# Design review: a minibinder for an XRE family transcriptional regulator

The target is a bacterial XRE family transcriptional regulator.

Target sequence: MEPRRITNTFPDALRPIMHELGSDIAAARKVRKLTQQDMADRLNVGRTTVVRLEKGDPRVSFGTYAMAAWVMGLEQGLLSVFAQERDAGFQKAARHGLPKRVRHPSPESELGDLDF

Starting binder: SDPEGMILFIGQVAIKMLKLAKASGDPQFREYAIEQTEEFIEEAESYMENSNVSEEFREKMERIIEALQEGIEILRS

The predicted pose of the binder on its target:
């Protein structure tokens, strides 16, 4: 039996995000009239992986979630979520709706900011 | 249908995840982010070894991997 370390280390802060992402992926799949097997074929994974992914299951790798977002056209949503989480402590204290003029944070630069 | 673009995207998200884990100060998130990033690096290196990737992709992916490894080192220190 595989150890449950991944489940035990899954960060609480990501749970609602992954659940919402999984739900959005399921909605995007249904709008496209794809079965879970059709989606599994596109992702080159098993159907059970798609079922778990759509439920936000922590046993599904981060890369699989990112790949699913890409295939379903949700990549900007995923990037936006991580940008908000990085500044959660400061930005929550500041204000909501900060970028009301620029709606499309597109990475026109090649790879984005690679500095830590 | 654009596997190189998709893999680069996953790498960019991994960088953002590492930055968020660092900013959060959450040991559980740090551990998760390191684990997921190491898995991605292994998969990306295998892809470059087993596929005829473009020179542009190789150059970009090598820069991403270097940044990811630096991020992991920072989180572990």
């Amino acid at each position: 039996m595989e150890p449950r370390r991944i489940t035990n280390t899954f960060p609480d802060a990501l749970r609602p995000i992954m659940h919402e992402l999984g739900s959005d992926i399921a909605a995007a799949r249904k709008v496209r009239k794809l079965t879970q097997q059709d989606m599994a074929d596109r992702l080159n994974v098993g159907r059970t992986t798609v079922v778990r992914l759509e439920k936000g299951d922590p046993r599904v790798s981060f890369g699989t979630y990112a790949m699913a977002a890409w295939v379903m056209g949700l990549e900007q949503g995923l990037l936006s979520v991580f940008a908000q989480e990085r500044d959660a402590g400061f930005q929550k204290a500041a204000r909501h709706g900060l970028p009301k003029r620029v709606r499309h944070p597109s990475p026109e630069s090649e790879l984005g900011d690679l500095d830590f | 249908s654009d596997p190189e673009g998709m893999i680069l995207f996953i790498g960019q998200v991994a960088i953002k995840m590492l930055k968020l884990a660092k900013a959060s100060g959450d040991p559980q998130f740090r551990e998760y982010a390191i684990e997921q990033t190491e898995e991605f690096i292994e998969e990306a290196e295998s892809y470059m070894e087993n596929s005829n990737v473009s020179e542009e992709f190789r150059e970009k992916m090598e820069r991403i991997i270097e940044a990811l490894q630096e991020g992991i080192e920072i989180l572990r220190s």

All structures and outcomes here are computed, so any effect on binding is a prediction that has not been measured.

## Helix 1 and the target's hydrophobic surface

The first mutant combines L18P and E31R and ranks worse than the starting design, which remains the reference. In the reference, binder L18 on helix 1 lies against target F116, while binder E31 on helix 2 has no consistent partner. The mutant cannot be placed reliably on the target, so its contacts are unknown. A proline within a helix removes a backbone hydrogen bond and is the likelier cause, although the charge reversal may contribute.

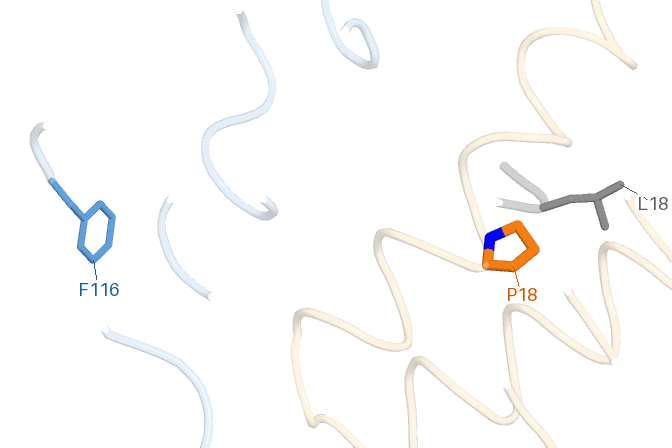
Binder substitution L18P beside target F116, with the old side chain in gray, the new one in orange and target residues in blue. Dashes in these pictures mark polar contacts in a single prediction; some don't hold up in repeat predictions, and the text doesn't count them.

With I7Q and V13A, the design ranks better, and this mutant becomes the reference. Binder position 7 makes no lasting contact as either isoleucine or glutamine. Binder V13 touches target F62, L78 and F82, of which alanine keeps only F62, so added contact does not explain the gain. Alanine favors a helix more than valine does, and glutamine suits an exposed site, so either substitution could help.

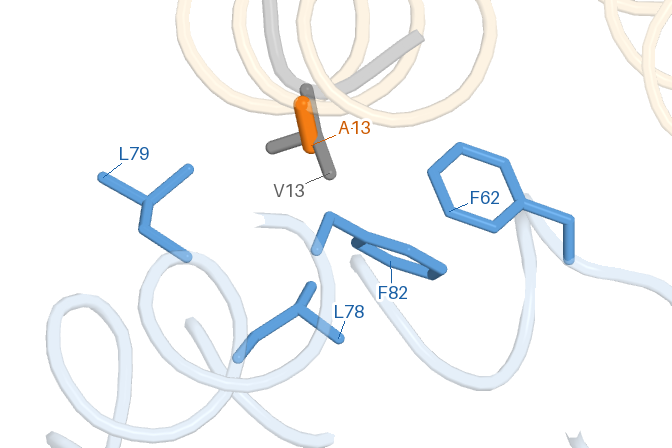
Binder substitution V13A with target F62, L78, L79 and F82.

Pairing A13V with F29W gives a mutant that ranks far worse, and the reference stands. Before the change, binder A13 meets target F62, and binder F29 on helix 2 rests against target P11 and L14. Afterward, no dependable binding arrangement emerges. Valine at 13 is accommodated in the starting design, which casts suspicion on the bulkier tryptophan, but the effects cannot be separated.

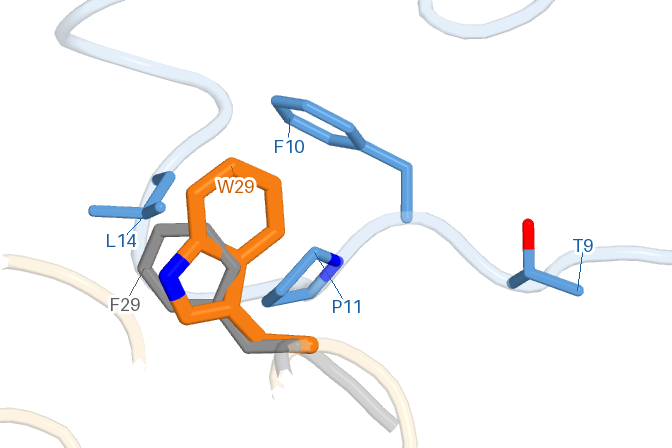
Binder substitution F29W with target T9, F10, P11 and L14.

A14H and E70R together rank far better and are both carried forward. Binder A14 only grazes target F62, whereas histidine reaches far enough to lay its ring against it. On helix 3, binder E70 has no regular partner, but arginine donates a hydrogen bond to the backbone of target L114. Exchanging a negative charge for a positive one may also suit the target's acidic C-terminal tail. Both substitutions add contact, and neither can take sole credit.

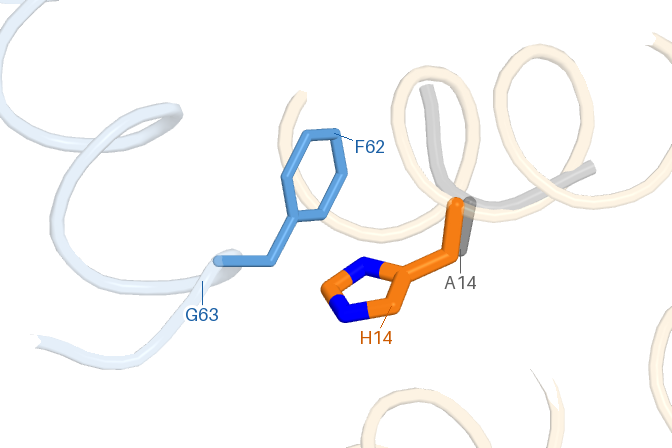
Binder substitution A14H with target F62 and G63.

The mutant with Q12E and L20W ranks about the same as the reference and is not kept. Binder Q12 hydrogen-bonds to the backbone of target E110 and touches target L111. Glutamate, which lacks the amide donor, gives up these contacts and lies against target L79. At binder position 20, tryptophan retains leucine's contact with target F82 and extends to target L14, I17 and R86. Binder E31 also reaches target I6. The broader contact may simply offset the loss at the tail.

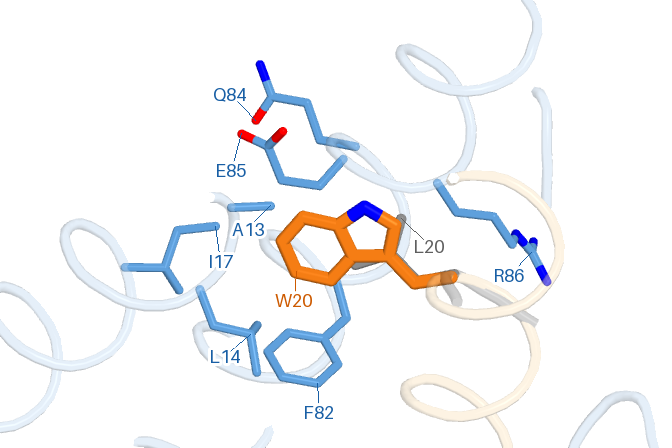
Binder substitution L20W with target L14, I17, F82, R86 and their neighbors.

F9L with G71Y ranks far worse, leaving the reference unchanged. Binder F9 spans target A66, W70, E75 and L79, and the smaller leucine no longer reaches A66. On helix 3, binder G71 just brushes target F116, while tyrosine finds no stable partner. The binder also shifts on the target: its Q12 loses target E110 and L111, and its L18 leaves target F116. Either poorer filling at position 9 or new bulk at 71 could drive this movement.

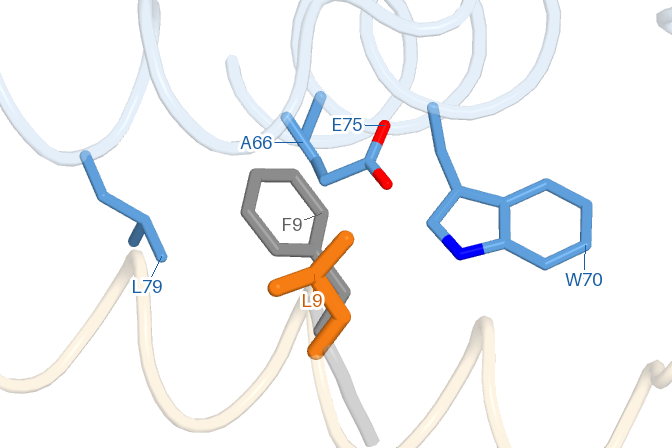
Binder substitution F9L with target A66, W70, E75 and L79.

## Polar contacts and packing around target F62 and F82

Introducing K16A and Q36E yields a better ranking and a new reference. Binder K16 lies along target L79 and F82; alanine keeps F82 and removes a charge from these hydrophobic surroundings. On helix 2, binder Q36 touches target F62 and hydrogen-bonds to its backbone. Glutamate preserves both interactions and adds a salt bridge to target R5. Binder L20 also gains contact with target E85 and R86. The salt bridge is an appealing explanation, though the shorter side chain at 16 may matter as much.

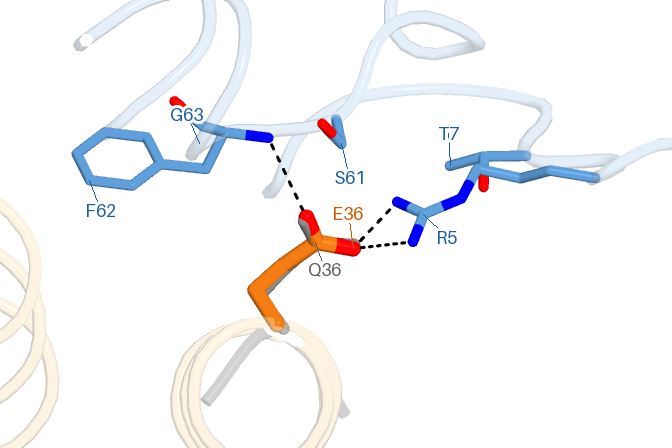
Binder substitution Q36E with target R5, T7, S61, F62 and G63.

Q12R and L20K leave the ranking essentially unchanged, and neither is adopted. At binder position 12, arginine reproduces glutamine's hydrogen bonds to the backbone of target E110 and L111, along with its packing against L111. At binder position 20, lysine keeps target F82 but trades leucine's contacts with target E85 and R86 for a hydrogen bond to the backbone of target Q84. Both sites appear tolerant, and lysine's hydrocarbon stem probably stands in for part of the leucine.

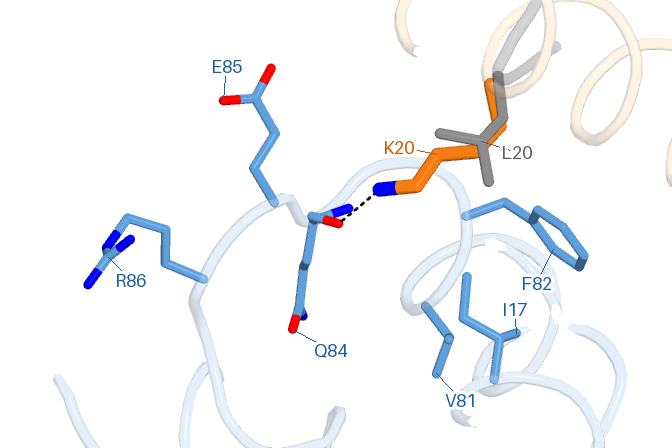
Binder substitution L20K with target F82, Q84, E85, R86 and nearby residues.

A far worse ranking follows I10Y and R70V, so the reference holds. Tyrosine at binder position 10 meets the same target residues as isoleucine, A66 and M67. Valine at binder position 70 loses arginine's hydrogen bond to target L114 and only skims target F116. Helix 2 is affected too: binder E36 loses target F62, and binder Y32 exchanges target L14 for T9. Although binder Q12 gains target L79, the pattern suggests that the larger tyrosine may disturb the fit around target F62, with valine a possible further cost.

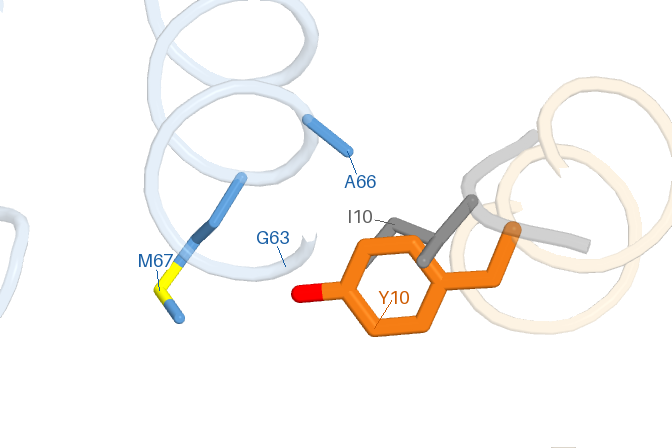
Binder substitution I10Y with target G63, A66 and M67.

## The target's W70 patch, N-terminal segment and acidic tail

The F9Y and I15M mutant ranks level with the reference and is set aside. Tyrosine at binder position 9 retains target A66, W70, E75 and L79, loses L78, and adds a hydrogen bond to the backbone of E75. Binder position 15 stays at the fringe of target D113, L114 and F116 with either side chain. Binder L8 gains target L111, and binder K22 and L75 gain target F116, while binder R70 loses its hydrogen bond. Either aromatic ring seems workable at position 9.

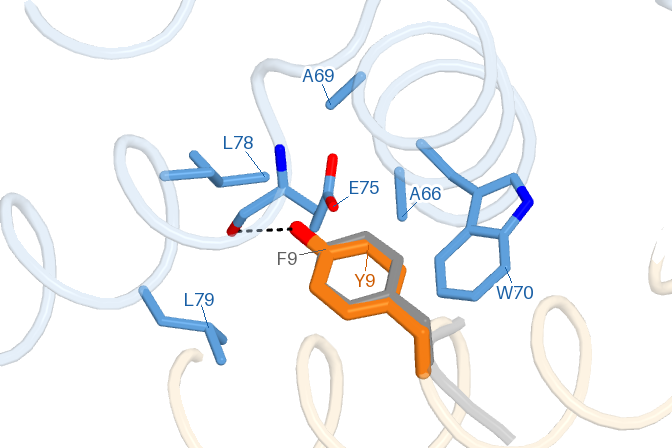
Binder substitution F9Y with target A66, A69, W70, E75, L78 and L79.

Substituting E39K and R70N makes no clear difference to the ranking, and the reference is retained. Binder E39 on helix 2 has only glancing contact with target R5 and S61, and lysine remains marginally near S61 alone. Asparagine at binder position 70 gives up the hydrogen bond to target L114 and merely brushes target F116. That bond therefore looks dispensable, at least in this combination.

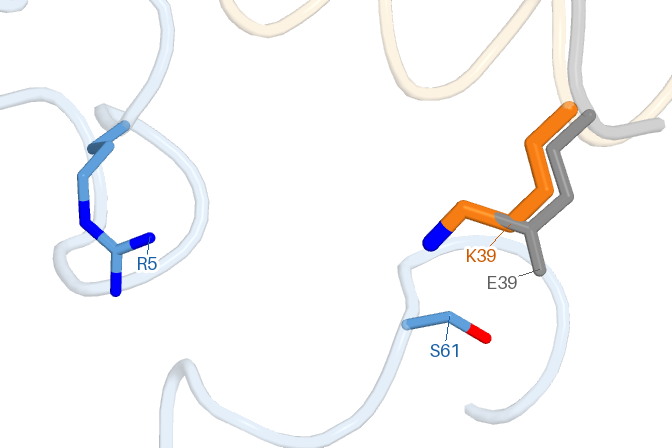
Binder substitution E39K with target R5 and S61.

With M6F and R70F, the design ranks far worse and is discarded. Phenylalanine at binder position 6 contacts target M67 and W70, just as methionine does. At binder position 70, it abandons target L114 for target A93. Binder I15 gains target F116, but binder K19 loses its hydrogen bond and salt bridge to target D113, and binder L20 loses target R86. A hydrophobic ring at 70 may rearrange the tail, or a rigid ring at 6 may fit less well than flexible methionine.

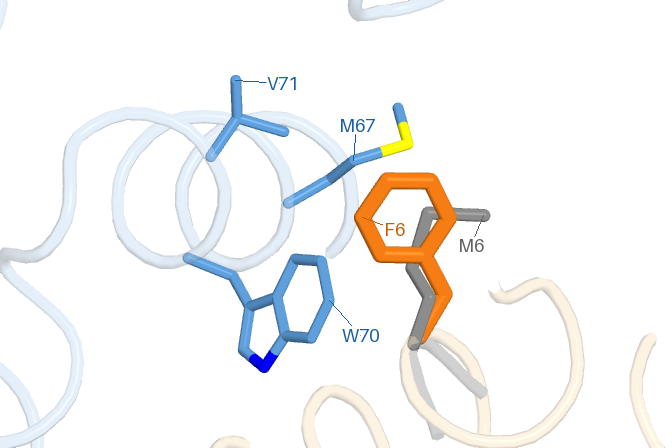
Binder substitution M6F with target M67, W70 and V71, with the old binder laid onto the new pose.

G5S with K19H ranks about even with the reference and is not carried forward. Serine at binder position 5 turns glycine's faint contact with target W70 into closer packing. Binder K19 hydrogen-bonds to the backbone of target D113 and D115, forms a salt bridge with D113 and touches target F116. Histidine keeps F116 and the D113 hydrogen bond and adds target R86, but loses the salt bridge and the D115 bond. Binder Q12 loses its hydrogen bond to target L111, while binder E56 is no longer close to the like-charged target E110. These gains and losses may roughly cancel.

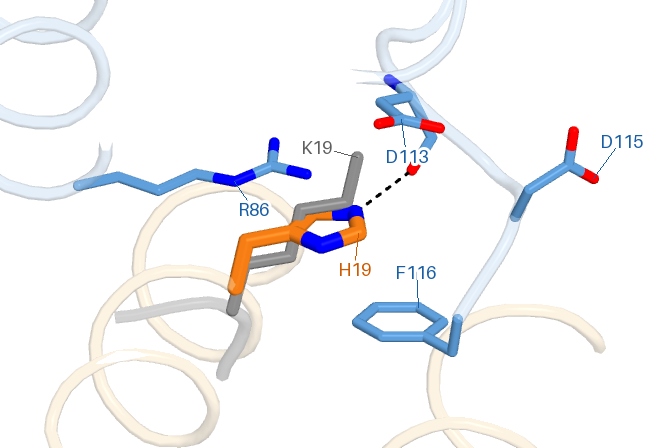
Binder substitution K19H with target R86, D113, D115 and F116.

Combining G5F and Y32H produces a mutant that ranks far worse, and the reference stays. Binder G5 sits at the edge of target W70, and binder Y32 on helix 2 covers target F10, P11 and L14. The mutant's position on the target is too uncertain to assign new contacts. Phenylalanine may crowd a site that accepts serine, or the smaller, more polar histidine may cover the hydrophobic patch poorly.

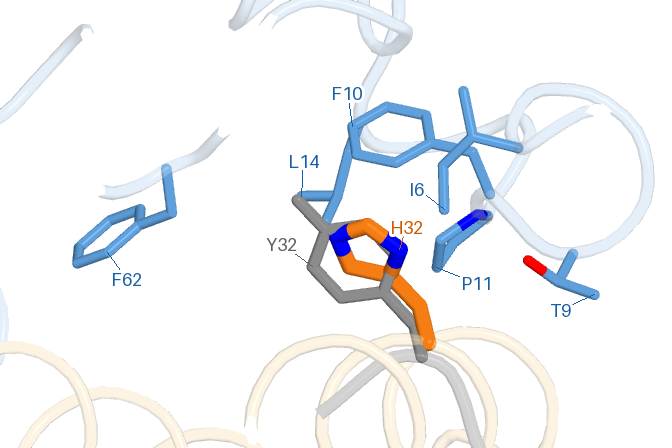
Binder substitution Y32H with target F10, P11, L14 and neighboring residues.

The ranking hardly moves with Q28E and R70K, so neither is kept. Binder Q28 on helix 2 lightly touches target T9, F10 and P11, and glutamate stays only loosely near P11. Lysine at binder position 70 keeps the positive charge but loses the hydrogen bond to target L114 and has no steady partner. Like asparagine, it suggests that this site accepts polar alternatives to arginine.

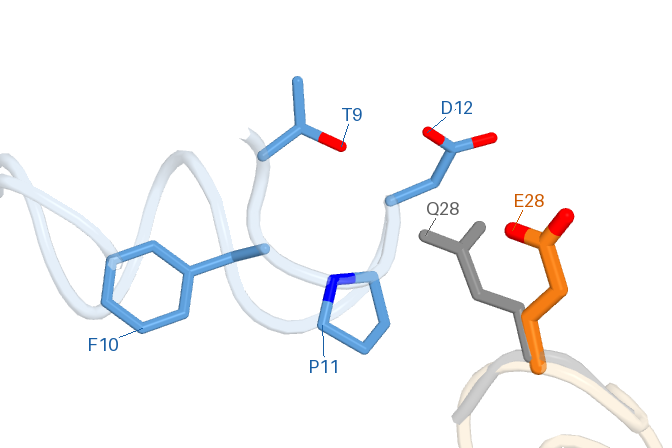
Binder substitution Q28E with target T9, F10, P11 and D12.

H14A and E36Q, which both restore starting residues, rank worse and are dropped. Alanine at binder position 14 reduces histidine's packing against target F62 to a graze. Glutamine at binder position 36 keeps its contact and backbone hydrogen bond with target F62 but loses the salt bridge to target R5. Binder Y32 gains target T9 and a hydrogen bond to the F62 backbone, while binder F29 loses target A13. The result supports binder H14 and E36 as a pair without showing which matters more.

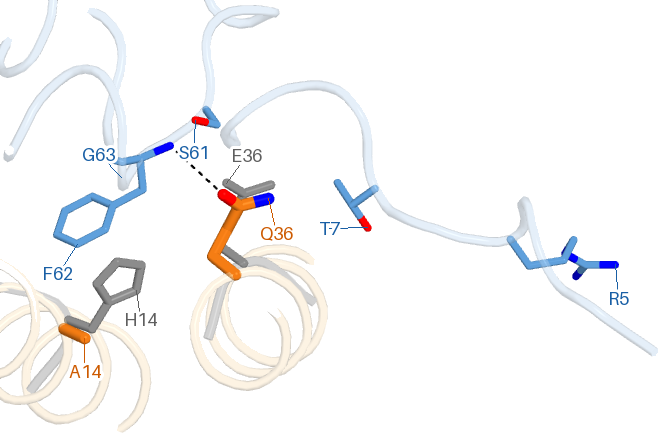
Binder substitutions E36Q and H14A with target R5, T7, S61, F62 and G63.

## The interface as a whole

The best design carries I7Q, V13A, A14H, K16A, Q36E and E70R. It ranks far better than the starting design, and its interface is predicted with confidence.

Final binder: SDPEGMQLFIGQAHIAMLKLAKASGDPQFREYAIEETEEFIEEAESYMENSNVSEEFREKMERIIEALQRGIEILRS

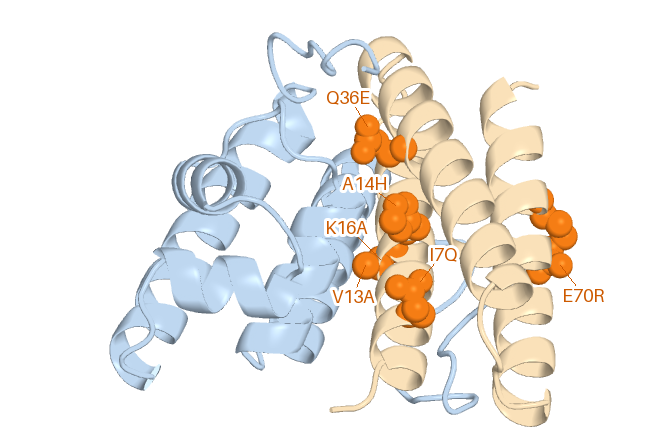
The whole final complex, with the target in pale blue, the binder in pale orange and side chains that differ from the start as orange spheres.

Because substitutions come in pairs, individual preferences are inferred. The predictions favor an unbroken helix 1 against the target's hydrophobic surface. Binder M6 and I10 supply nonaromatic packing along target A66, M67 and W70, beside an aromatic ring at binder position 9. Around target F62 and F82, the favored binder pattern is alanine at 13 and 16, histidine at 14 and methionine at 17. On helix 2, binder F29 and Y32 cover target P11 and L14, and an acidic residue at binder position 36 pairs with target R5.

At the target's tail, the predictions favor hydrogen-bond donors at binder positions 12 and 19 and a polar residue at 70, though no single hydrogen bond appears essential. Binder K60 pairs with target E110, and binder L18, I64, A67 and I74 provide nonpolar contact with target L111, L114 and F116. Binder positions 12, 15, 20, 28 and 39 appear tolerant. The changes to avoid, each seen only alongside another substitution, are proline at binder position 18, large rings at 5, 6, 10 or 71, tryptophan at 29, smaller side chains at 9 or 32, and hydrophobic residues at 70.